# Fitting a minibinder to a pyridoxamine 5'-phosphate oxidase family protein

A leucine on a long loop of the target lies where a strand and a helix of the binder come together. The target is a pyridoxamine 5'-phosphate oxidase family protein from Chloroflexota, and the binder is a 77-residue miniprotein. All structures here are predictions, and every effect comes from comparing computed interfaces, with nothing measured.

Target sequence: MTTSFEEQVDDFLQAHTTLTLATWTPQGPQAAPLFYAHAWVTDSAGETMLCFYFISNPTSNHCQAFETQPTIAAAIYQDGQEWRQIRGLQLEGRARRATPGADAQQATMVYFAKFPFVAAAQTGAPDGPLELAGPLAESAFYVIEADWLRLIDNTLGFGHREEQVY

Starting binder: GEIPLKEYYLDDGVNSAIAYVYPDPDPNKIRVKLEFWDGDDVLITSTRIIDKEDEDKVEDILENFLIRAKEIYKGIQ

That leucine is target L130. The binder's fourth strand runs beside the loop, with L43 and T45 forming backbone hydrogen bonds to target A133 and E131. The binder's helix covers L130 and continues toward target F117 and Y111. Each mutant is compared with the reference, the best design so far.

## I72V

Shortening I72 in the binder's helix to valine leaves predicted binding about the same. Isoleucine rests against target L130, whereas valine touches F117 instead. One hydrophobic contact seems to substitute for another, and the reference keeps I72.

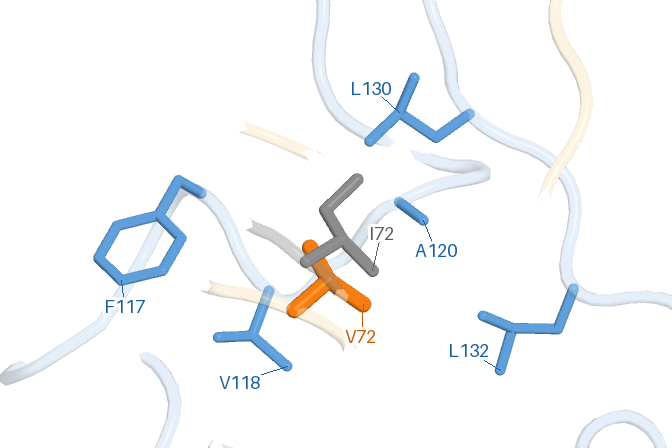
I72V beside target F117, L130 and L132, with the old side chain in gray, the new one in orange and target residues in blue. Dashes in these pictures mark polar contacts in a single prediction; a bond that most other predictions lack is treated as absent in the text.

## L43F

L43F, on the binder's strand, is predicted to destabilize the complex. Leucine lies against target P135 and L136 while its backbone pairs with A133. The mutant cannot be placed with confidence, so its contacts are unknown, but a rigid ring may fit poorly so close to the paired backbones. L43 stays.

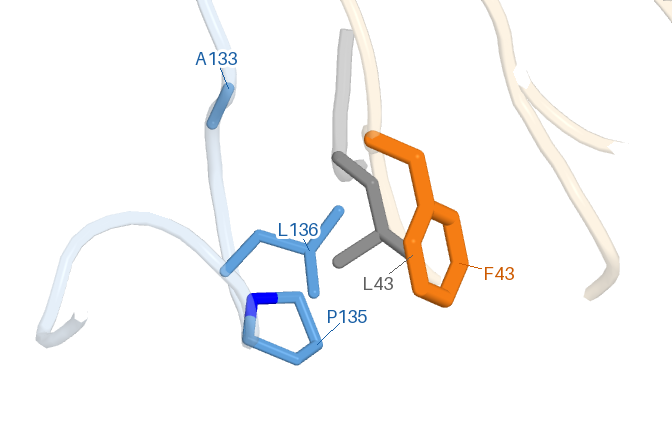
L43F with target A133, P135 and L136.

## S46N

With asparagine replacing S46 on the same strand, predicted binding is weaker. Serine donates a hydrogen bond to the backbone of target P129. No reliable arrangement emerges for the mutant. Its amide may be poorly shaped to make that bond, and serine is retained.

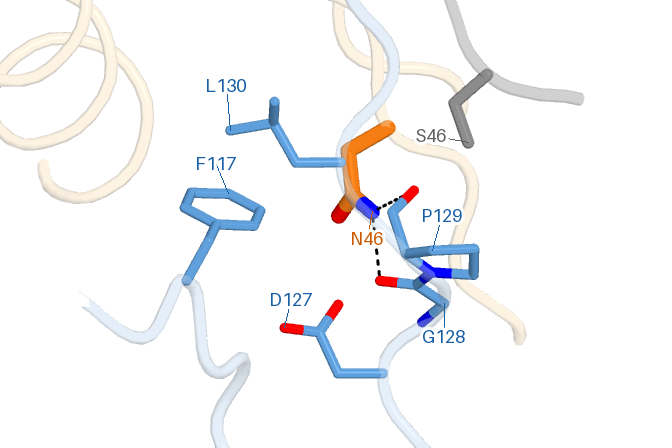
S46N with the target loop from D127 to L130.

## K74R

The helix replacement K74R scores level with the reference. Both lysine and arginine only graze target F35, and the positive charge is preserved. Binder I72 picks up a contact with target F117, to no evident benefit, so K74 remains.

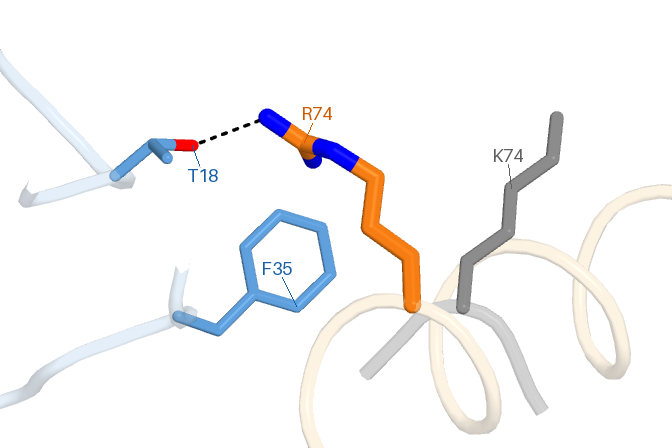
K74R near target T18 and F35.

## L43R

The modelled interface deteriorates with L43R. Leucine's fit against target P135 and L136 gives way to a complex too uncertain to interpret. A charged group probably suits this nonpolar patch badly. Together with L43F, the result suggests that the position prefers a moderately sized aliphatic side chain, and leucine is kept.

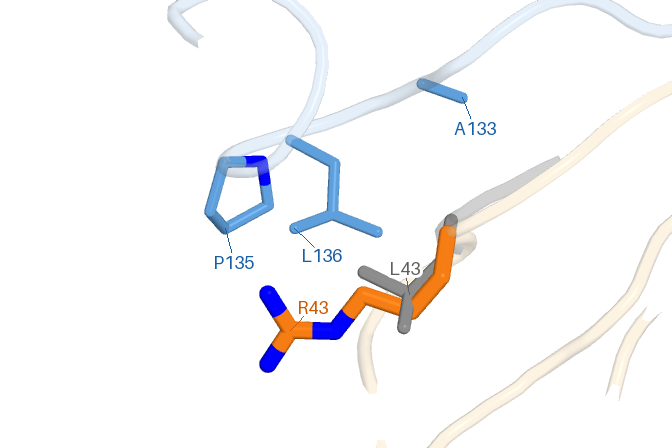
L43R with target A133, P135 and L136.

## E71Q

E71Q, in the binder's helix, makes no appreciable difference to predicted binding. Glutamate and glutamine both lean on target F117. Their shared shape appears to matter more to this contact than the charge, and the reference is unchanged.

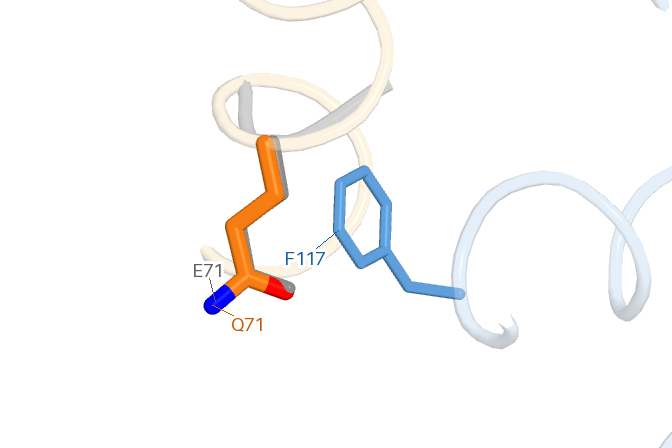
E71Q next to target F117.

## G75Y

G75Y, at the end of the binder's helix, is predicted to stabilize the complex greatly. Glycine offers only a backbone hydrogen bond to target Y111. Tyrosine gives up that bond but nestles among target F35, F115, F117 and V118. Burying a large ring in this mostly aromatic pocket, which glycine leaves vacant, is the likely source of the gain. The mutant becomes the reference.

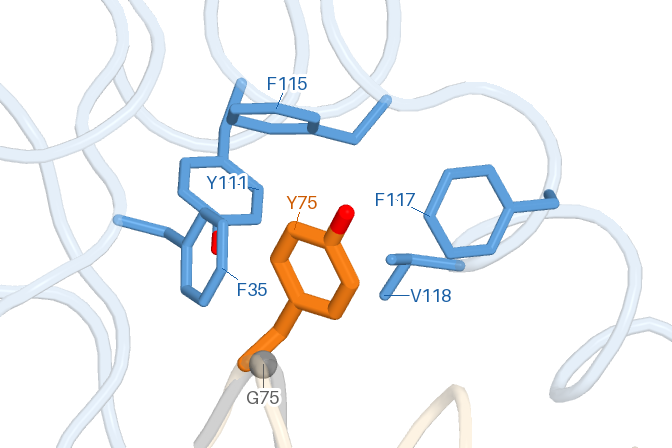
G75Y among target F35, Y111, F115, F117 and V118.

## Y75E

Replacing the new tyrosine with glutamate, Y75E, scores far below the reference. The ring that meets target F35, F115, F117 and V118 is gone, and the binder no longer has a trustworthy placement. A carboxylate would probably pay heavily for leaving water to sit among these nonpolar groups. Y75 is carried forward.

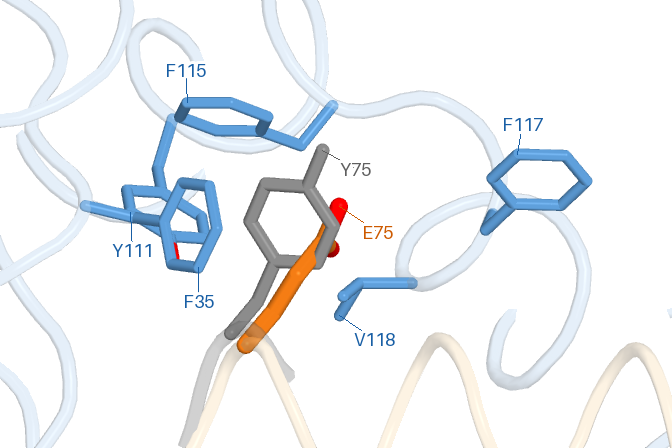
Y75E among target F35, Y111, F115, F117 and V118.

## S46K

The modelled interface holds steady with the strand replacement S46K. Lysine keeps serine's hydrogen bond to the backbone of target P129, adds one to the backbone of D127, and lies along D127 and L130.

Other binder residues adjust. R48 trades its bond to the D127 backbone for a salt bridge, R68 leaves D127 and touches target A121, and I44 meets target L132. These gains and losses may cancel, and S46 stays. Since lysine is tolerated, size alone is unlikely to explain the earlier result with asparagine.

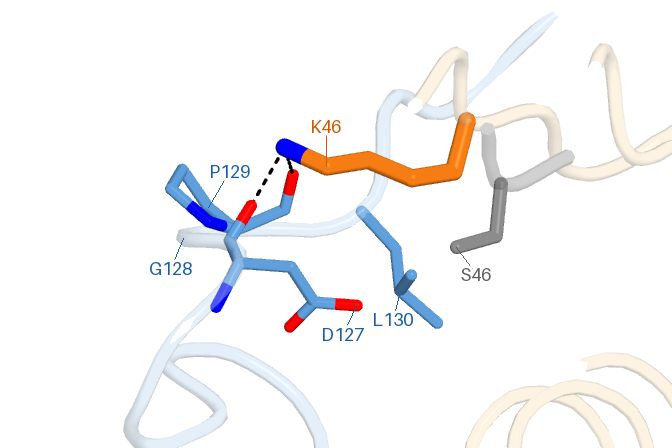
S46K with target D127, G128, P129 and L130.

## I76V

Predicted binding is stronger with I76V, in the short tail after the binder's helix. In the reference, isoleucine touches target I55 and L132. Valine keeps both and also reaches L136. Elsewhere, binder I44 gains target L132, while binder Q77 loses target L34. A smaller side chain may let the tail settle more snugly into this aliphatic patch. V76 joins Y75 in the reference.

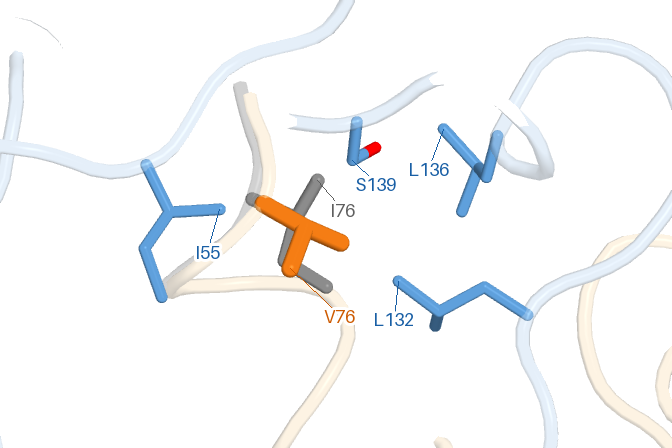
I76V with target I55, L132, L136 and S139.

## R48H

R48H, on the binder's strand, scores on a par with the reference. Histidine preserves arginine's hydrogen bond to the backbone of target D127 but drops the contact with G128. Arginine's length and full charge seem dispensable here, though with nothing gained it stays.

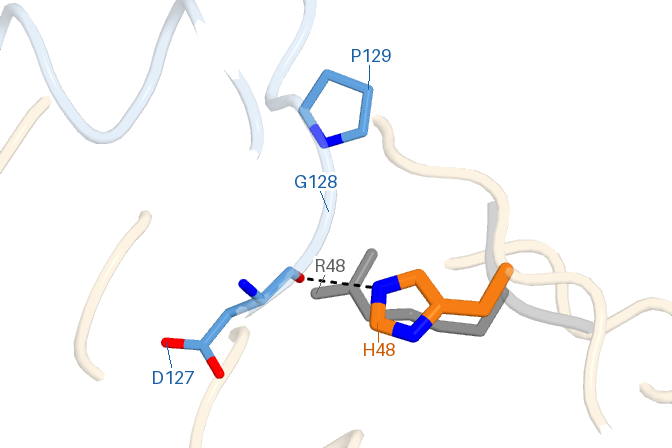
R48H with target D127, G128 and P129.

## I72L

The modelled interface improves markedly with I72L in the helix. In the current reference, isoleucine touches target V118 and A121. Leucine keeps A121, gives up V118, and spreads across F117, L130 and L132. The backbone of binder Q77 also gains a hydrogen bond to target H62.

Leucine is the same size as isoleucine but branches farther from the backbone, which may let it bridge the target's helix and loop. Valine, which branches early like isoleucine, brought no gain, although it was tried in the starting design. L72 enters the reference.

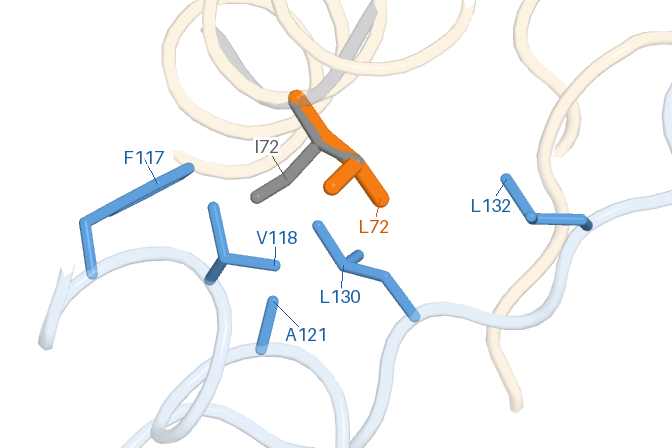
I72L between target F117, V118, A121, L130 and L132.

## R48E

Reversing the charge on the strand with R48E leaves predicted binding essentially unchanged. Arginine touches target D127 and bonds to its backbone, while glutamate makes the corresponding contacts with G128. Binder R68 swaps its bond to the D127 backbone for a salt bridge, and Q77 loses its bond to target H62. As with histidine, this polar edge seems able to accommodate a different partner. R48 is retained.

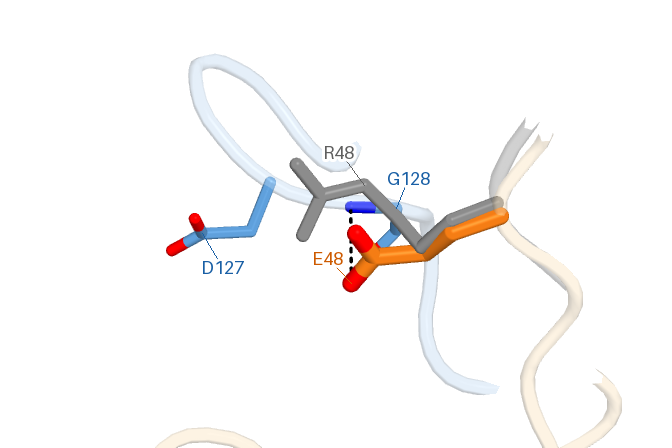
R48E with target D127 and G128.

## N64K

N64K, in the binder's helix, is predicted neither to stabilize nor to destabilize the complex. Asparagine forms a hydrogen bond to target D127, whereas lysine lies against it and forms a salt bridge. Water probably competes well for such a charge pair, leaving little advantage over the neutral bond. N64 stays.

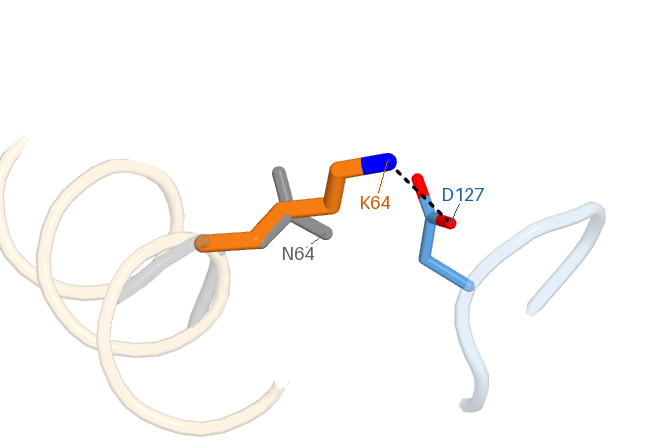
N64K beside target D127.

## Y73F

Removing a hydroxyl from the helix with Y73F gives a mutant that scores much like the reference. Either ring rests on target L136, so the hydroxyl appears to add little. The reference keeps tyrosine.

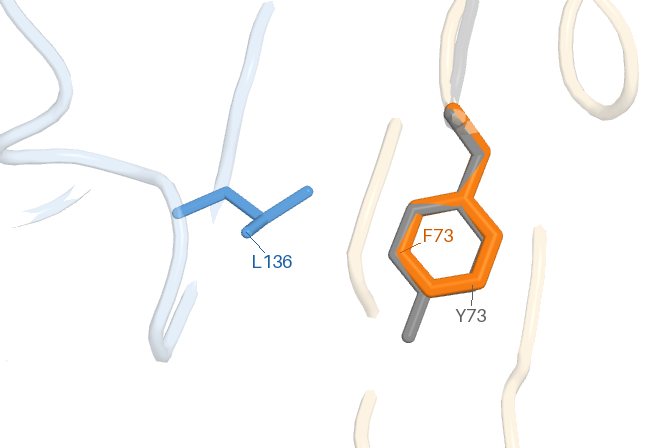
Y73F against target L136.

## The resulting design

The best design carries G75Y, I76V and I72L. It scores far above the starting binder, and its interface is predicted with confidence.

Final binder: GEIPLKEYYLDDGVNSAIAYVYPDPDPNKIRVKLEFWDGDDVLITSTRIIDKEDEDKVEDILENFLIRAKELYKYVQ

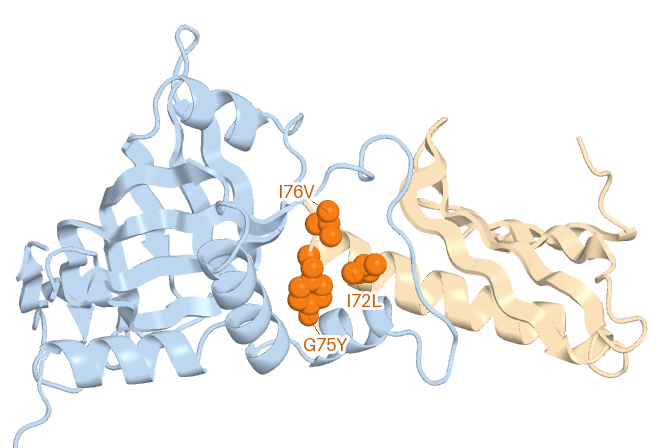
The whole final complex, with the target in pale blue, the binder in pale orange and the side chains that differ from the start as orange spheres.

## What this target wants from a binder

The predictions favor well-shaped hydrophobic side chains around the end of the binder's helix. Position 75 does best with an aromatic ring, here a tyrosine that in the final model meets target F35, Y111, F115 and V118. Position 72 favors leucine, spanning target F117, A121, L130 and L132. Position 76 favors a compact valine against target I55, L132 and L136.

On the strand, the models favor keeping the backbone pairing of binder L43 and T45 with target A133 and E131, and the leucine side chain against P135 and L136. Position 46 accepts serine or lysine, both of which bond to the backbone of target P129.

Binder positions 48, 64, 71, 73 and 74 tolerate the replacements tried, and extra salt bridges to target D127 bring no predicted gain. The choices to avoid, according to these predictions, are glutamate or an unfilled pocket at 75, phenylalanine or arginine at 43, and asparagine at 46.